# Side-chain swaps in a minibinder for a Streptomyces protein

The target is a cellulose binding domain-containing protein from Streptomyces.

Target sequence: MLFDGDYNEKPAYDAVLSALGGAGDPGDPGDPGDGASCTATYTRTADWSSGYNGQVTITAGAEPISSWTATVTLPAQQSVSSLWNGTPTWSGNVMTVRPSWNGTLAAGASTSFGFTAAKNGSDAAPAVGSCTAS

Starting binder sequence: SKAAVMQGFAELIKVAKKKSKTMVKIMKQDFADFEALKSPEDAAEFMKDFEQQMKALGFLVDPDDKEMLRLMKKLKKAMKDHFS

Folding the sequences together gives this model.
């Protein structure tokens, strides 16, 4: 027997049914199967000729979350020299930021991470892409 | 102890008042975030992030600023002791 034949299919199916206390199919805006959610909002907290500080505020949706992941796309000329209250990884000019000490949020609560960017000739605002919670 | 951590933040805020109202606001928010810390691991990450934030905002950049360095070291010790 492969390691998931009798339990993984049946328990996963039963667990989904038990967790779907108001579940719907695609096109149902009230599907609680999405569970944890977050939003991310950018503000510029300091500005000078060659650089700026940005802040991204992460707000939990209707359910508590234990972690979040946010993406931020910087203008291609810009670079980040420092980031705090988060853990960045980079793919080109996109940083994916996960929590540092600040991943657990009660429903509706907020945290933030901050960073310093060099403009390198571009004063454009970075774009927040997504916020994913778990 | 919590009292030692509160004193450490209060001393840093006193120095920040000489430099920037914005810095005071930031440090007060960071102190409020301290109350959410639950583990020594989170406290260590918090202090690493706080130190990096201070440097990015123009504090802790002068290696000859012995008062600021002393106050930061005192806060780090108070944080470690509080969660140990």
């Amino acid at each position: 027997m492969l390691f998931d034949g009798d339990y993984n299919e049946k328990p996963a199916y039963d667990a989904v049914l038990s967790a779907l206390g108001g579940a719907g199919d695609p096109g149902d805006p009230g599907d609680p199967g999405d569970g944890a959610s977050c939003t991310a909002t950018y503000t510029r907290t300091a500005d000078w000729s060659s650089g700026y500080n940005g802040q991204v505020t992460i707000t939990a949706g209707a359910e508590p979350i234990s972690s979040w992941t946010a993406t931020v796309t910087l203008p291609a000329q810009q670079s980040v020299s420092s980031l705090w209250n988060g853990t960045p990884t980079w793919s080109g000019n996109v940083m994916t930021v996960r929590p540092s000490w600040n991943g657990t949020l009660a429903a509706g609560a907020s945290t933030s991470f901050g960073f310093t960017a060099a403009k390198n000739g571009s004063d454009a605002a970075p774009a927040v892409g997504s916020c994913t919670a778990s | 102890s919590k009292a030692a951590v509160m004193q450490g933040f209060a001393e840093l805020i006193k120095v920040a008042k000489k430099k920037s109202k914005t810095m005071v606001k930031i440090m007060k928010q960071d102190f409020a975030d301290f109350e959410a810390l639950k583990s020594p691991e989170d406290a260590a990450e918090f202090m690493k992030d706080f130190e990096q934030q201070m440097k990015a905002l123009g504090f802790l950049v002068d290696p000859d600023d012995k008062e600021m360095l002393r106050l930061m070291k005192k806060l780090k010790k108070a944080m470690k002791d509080h969660f140990s």

Every structure and binding outcome described here comes from computation rather than measurement.

## D49L

Does the binder swap D49L bring a predicted gain, a loss or no change?

A large loss against the starting design, which serves as the baseline until a mutant improves on it. D49, in the binder's third helix, rests against target W84 and N85 and hydrogen-bonds to S100 and the N85 backbone. Leucine's side chain cannot form those bonds, which may be why the mutant has no reliable placement on the target.

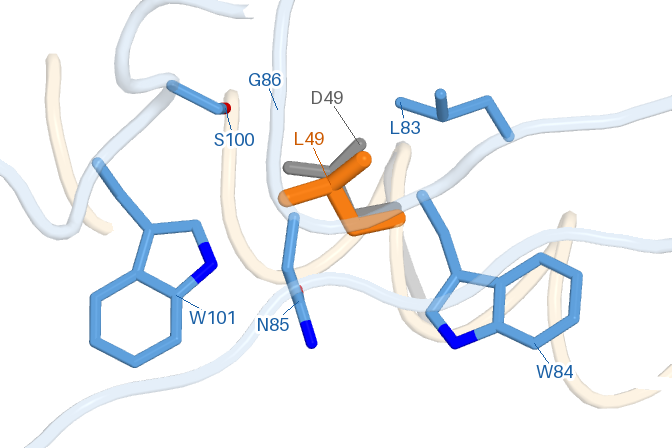
D49L laid onto the baseline pose, with the old side chain gray, the new one orange and target residues, including W84, N85 and S100, blue. In every panel, a dashed line is a polar contact in that particular model; the description keeps to bonds found in a majority of the models.

## A56Q

Is predicted binding diminished in the A56Q mutant?

Yes, greatly. The methyl group of binder A56, also in helix 3, lies against W84 on a target strand. With glutamine there, no convincing complex emerges. A longer, polar side chain probably fits poorly so close to the tryptophan ring.

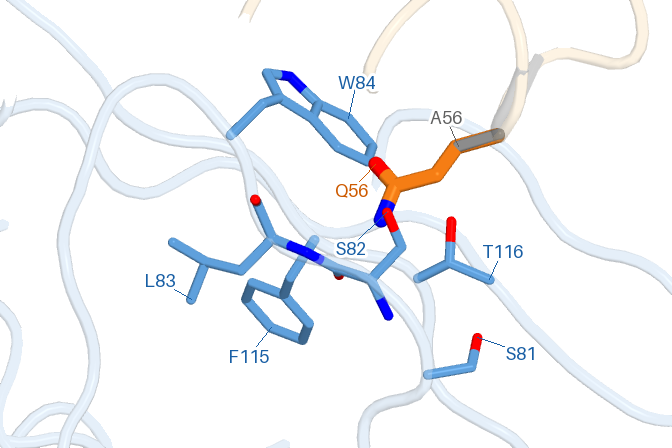
A56Q laid onto the baseline pose, with target residues including S82, W84 and T116.

## V24A

Is V24A expected to hurt or help binding?

It hurts. Binder V24, in helix 2, has no consistent contact with the target, yet the mutant's placement becomes uncertain. The contacts do not explain this, though trimming valine to alanine might loosen the binder's own packing.

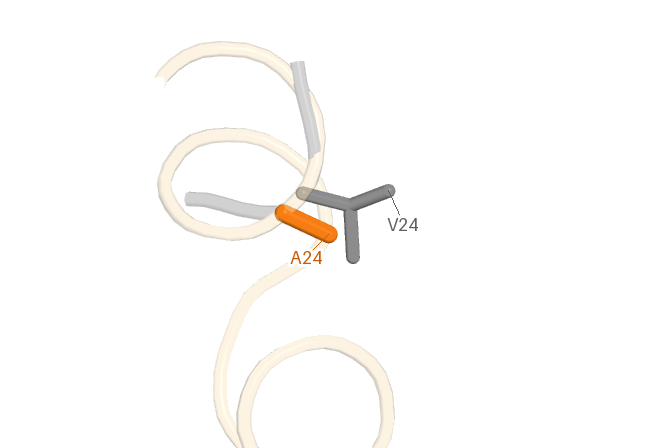
V24A laid onto the baseline pose, with no target residue near enough to draw.

## F46Y and Q53N

Gain, loss or no change in predicted binding from F46Y with Q53N?

A large loss. In the baseline, binder F46 leans on target W101 and binder Q53 on target W84, whereas the mutant finds no dependable position. Tyrosine adds a hydroxyl that may be awkward to bury, and asparagine has less reach than glutamine. Either swap could be responsible.

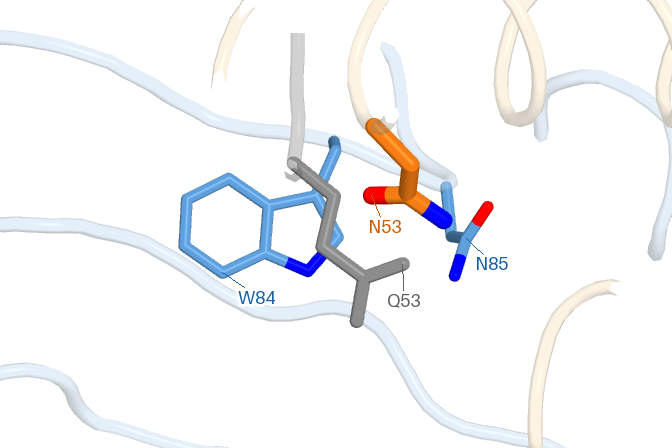
Q53N laid onto the baseline pose, beside target W84 and N85.

## L37T

Does L37T diminish modelled binding?

Yes, it does. Binder L37 reaches from a loop to target W101, and with threonine in its place the binding arrangement is unclear. Shorter and more polar, threonine probably covers the broad tryptophan ring less well.

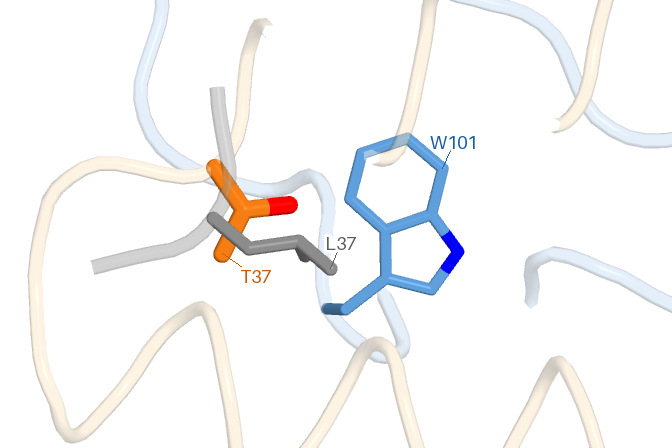
L37T laid onto the baseline pose, beside target W101.

## D42L and E45A

Do D42L and E45A together hurt or help predicted binding?

Neither: the mutant fares about the same, so the starting design remains the baseline. The binder shifts on the target, but these helix 3 positions keep their roles. Binder L42 lies against target W101 as D42 does, and A45, like E45, only grazes target S100 and W101. The contact at 42 seems not to require a negative charge, although the two swaps could be offsetting each other.

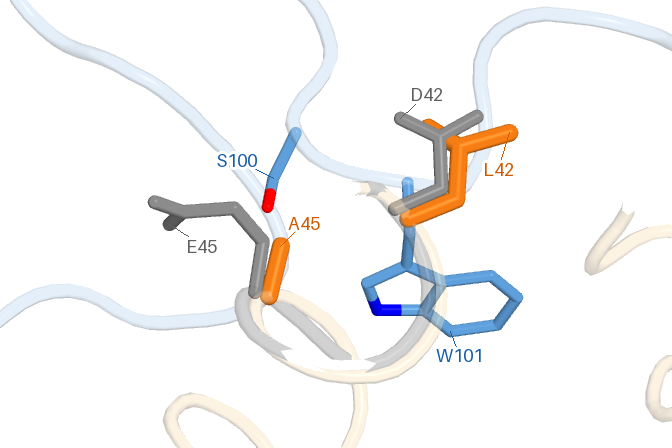
D42L and E45A near target S100 and W101, with the old binder laid onto the new pose.

## A56L

Is a gain, a loss or no change predicted for A56L?

A large loss. Binder A56 sits against target W84, and the leucine mutant cannot be placed with confidence. Since greasy leucine and polar glutamine both do badly here, the likely problem is size. Even beside an aromatic ring, a hydrophobic side chain needs room.

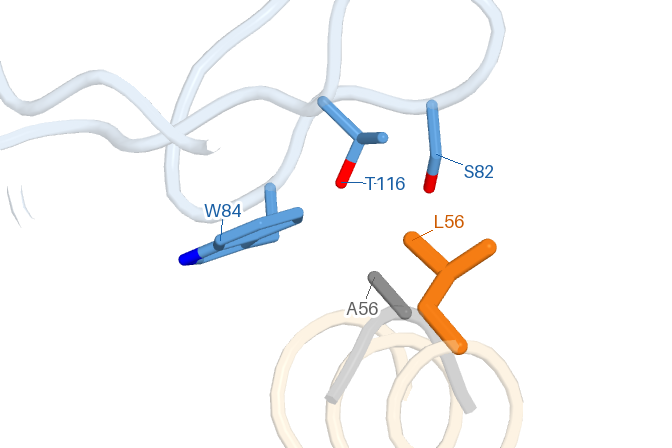
A56L laid onto the baseline pose, with target S82, W84 and T116.

## I26E

Is computed binding diminished in the I26E mutant?

No, it is enhanced, and this mutant becomes the baseline. Binder I26, in helix 2, makes no lasting target contact, while E26 just brushes target T45 and the binder settles a little differently. So light a touch hardly explains the gain. Glutamate may suit a position open to water better than isoleucine does, or the altered seating may be what matters.

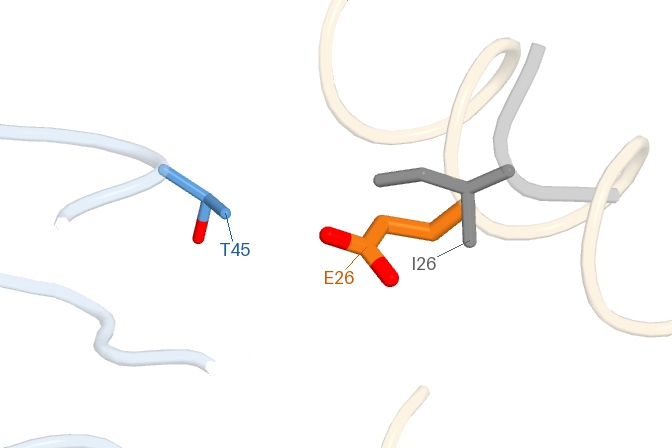
I26E with target T45.

## L37F and F46W

Are L37F and F46W predicted to hurt or help?

They hurt badly, and neither is kept. Binder L37 and F46 both press against target W101, and enlarging them together leaves no trustworthy bound arrangement. Bigger rings offer more surface for stacking, but here they may crowd the tryptophan or each other.

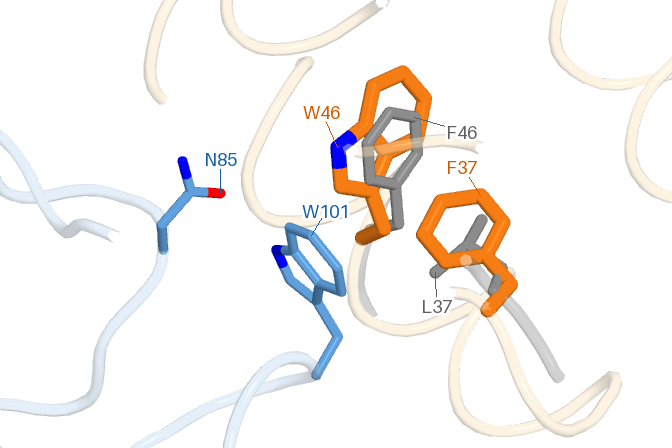
L37F and F46W with target N85 and W101.

## Q29K and E45A

Do Q29K and E45A give a modelled gain, a loss or no change?

A gain, and both join I26E in the baseline. In the binder's second helix, Q29 has no regular target contact, while K29 lightly touches target S112. Binder E45 lies against target W101 in the I26E design, whereas A45 only skims S100 and W101, and the binder shifts again.

Both swaps make the binder's net charge more positive, and alanine may leave more room near W101. Neither earns the credit alone, especially as E45A brings no net change when paired with D42L.

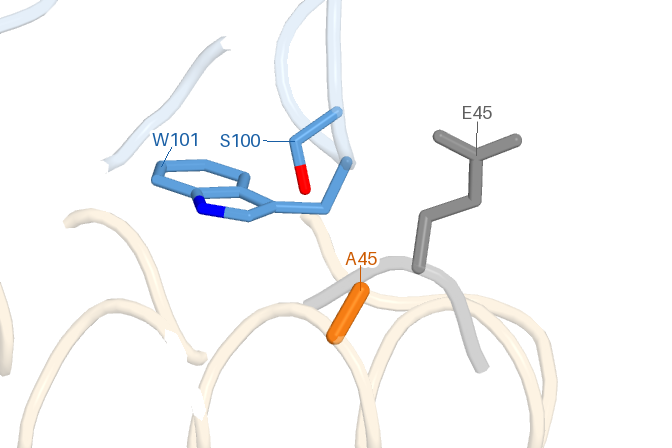
E45A with target S100 and W101.

## T22P and D30N

Is predicted binding diminished by T22P with D30N?

No, it improves, and both swaps are carried forward. Neither of these positions in binder helix 2 holds a contact with the target before or after, so the contacts offer no explanation. Proline restricts the backbone and can suit the start of a helix, while asparagine removes a negative charge. Either might act indirectly.

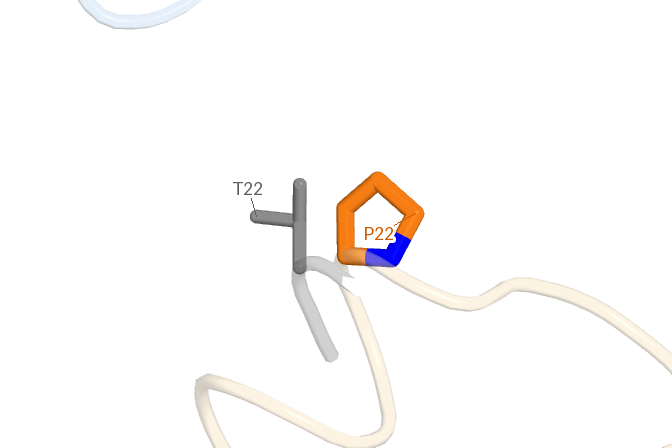
T22P, with no target residue near enough to draw.

## Q53E and A56G

Does pairing Q53E with A56G hurt or help computed binding?

It hurts, so the baseline stands. Binder E53 still rests on target W84, as Q53 does. Binder G56 gives up alanine's contact with W84 and instead makes a backbone hydrogen bond to the target's own N53. That bond apparently fails to repay the costs, which could include the missing methyl group, a more flexible helix or the new charge beside the ring.

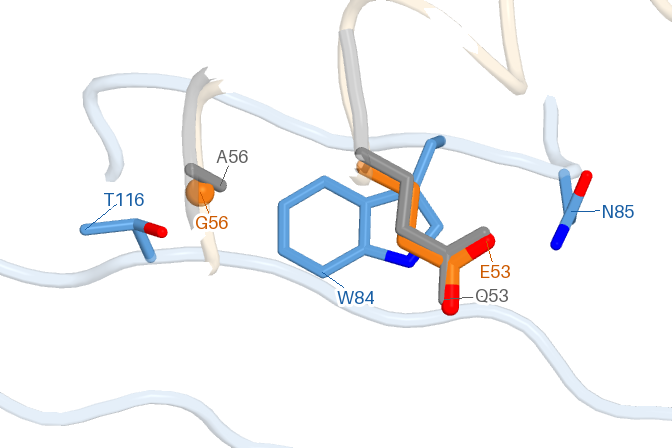
Q53E and A56G with target W84, N85 and T116.

## G8A and A45E

Gain, loss or no change in expected binding from G8A and A45E?

A large loss, and both are dropped. In the baseline, G8 in the binder's first helix has no stable target contact, and binder A45 sits at the fringe of target S100 and W101. The mutant has no well-defined place on the target. Restoring glutamate may undo an earlier benefit, but previous baselines accommodate E45, so the added methyl at position 8 could also be disturbing the binder's fold.

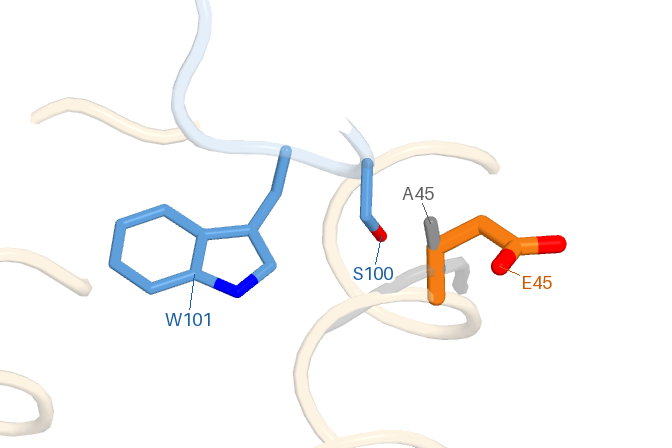
A45E with target S100 and W101.

## M23L and Q52I

Is modelled binding diminished in the mutant carrying M23L and Q52I?

No, it is enhanced, and both enter the baseline. Binder Q52, in helix 3, hydrogen-bonds to target S82 and the L83 backbone in the starting design, but by this stage it only grazes S82, L83 and W84. I52 packs against W84, although a hydrogen bond from binder D49 to target W101 is lost elsewhere.

Binder position 23, in helix 2, has no persistent target contact with either side chain. Nonpolar packing on the tryptophan is a plausible source of the gain, but M23L may contribute.

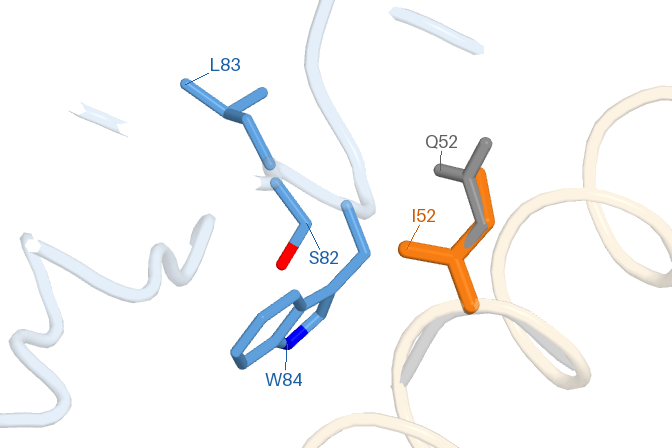
Q52I with target S82, L83 and W84.

## L37I and I52Q

Are L37I and I52Q expected to hurt or help binding?

They hurt, and the baseline keeps L37 and I52. Binder I37 preserves leucine's contact with target W101, but returning to Q52 trades packing on target W84 for a glancing touch of S82 and W84. This fits the idea that isoleucine is useful at 52, though the changed branching at 37 may also carry a cost.

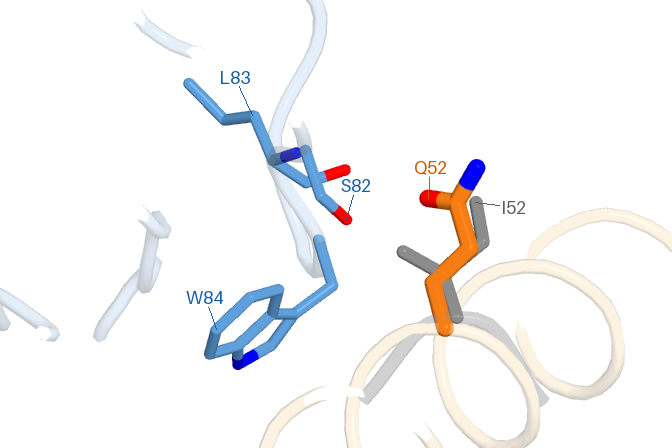
I52Q with target S82, L83 and W84.

## K17S and L69K

Is the prediction for K17S with L69K a gain, a loss or no change?

A large loss, so neither is kept. Binder K17, in helix 1, and L69, in helix 4, make no sustained target contact, yet the mutant lacks a credible bound position. The contacts do not account for it. Serine might weaken its helix, or lysine might put a charge where the fold needs leucine.

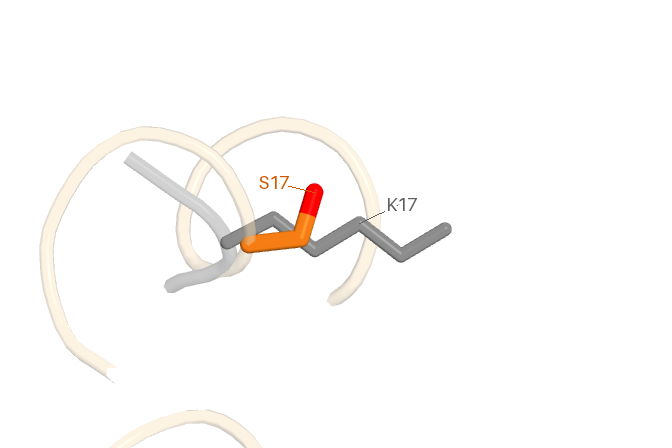
K17S laid onto the baseline pose, with no target residue near enough to draw.

## What the predictions favor

The best design carries T22P, M23L, I26E, Q29K, D30N, E45A and Q52I. It is predicted to bind far better than the starting design, and its interface is modelled with confidence.

Final binder sequence: SKAAVMQGFAELIKVAKKKSKPLVKEMKKNFADFEALKSPEDAAAFMKDFEIQMKALGFLVDPDDKEMLRLMKKLKKAMKDHFS

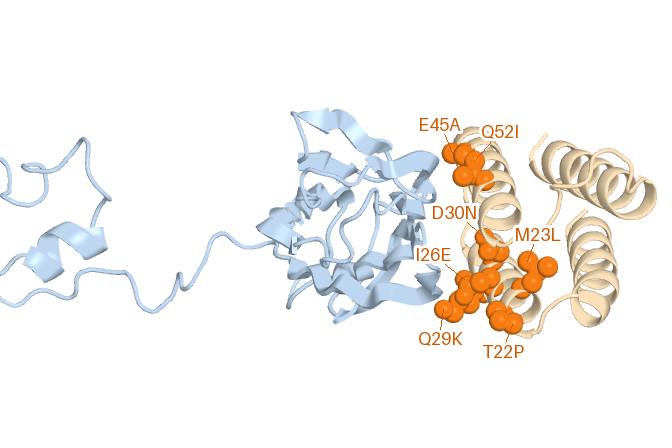
The whole final complex, with the target pale blue, the binder pale orange and the side chains that differ from the start as orange spheres.

What does this target want from a binder?

The predictions favor a close fit around two target tryptophans. Binder D33, L37, D42 and F46 meet W101, while binder D49, I52, Q53 and A56 meet W84. Aspartate is preferred to leucine at 49, probably because it also hydrogen-bonds to target S100 and the N85 backbone.

Around target W84, the favored binder has a small alanine at 56, a nonpolar isoleucine at 52 and glutamine at 53. Around target W101, it has leucine at 37, phenylalanine at 46 and alanine at nearby 45. The evidence for 45, 46, 52 and 53 comes only from paired swaps, as does the apparent tolerance for leucine at 42, and D33 is untested. At the edge of the interface, glutamate is favored over isoleucine at binder position 26.

The predictions argue against adding bulk at binder position 56, removing the hydrogen-bonding group at 49, placing threonine at 37, or enlarging 37 and 46 together. They also favor keeping valine over alanine at 24, a reminder that residues outside the contact surface can matter too.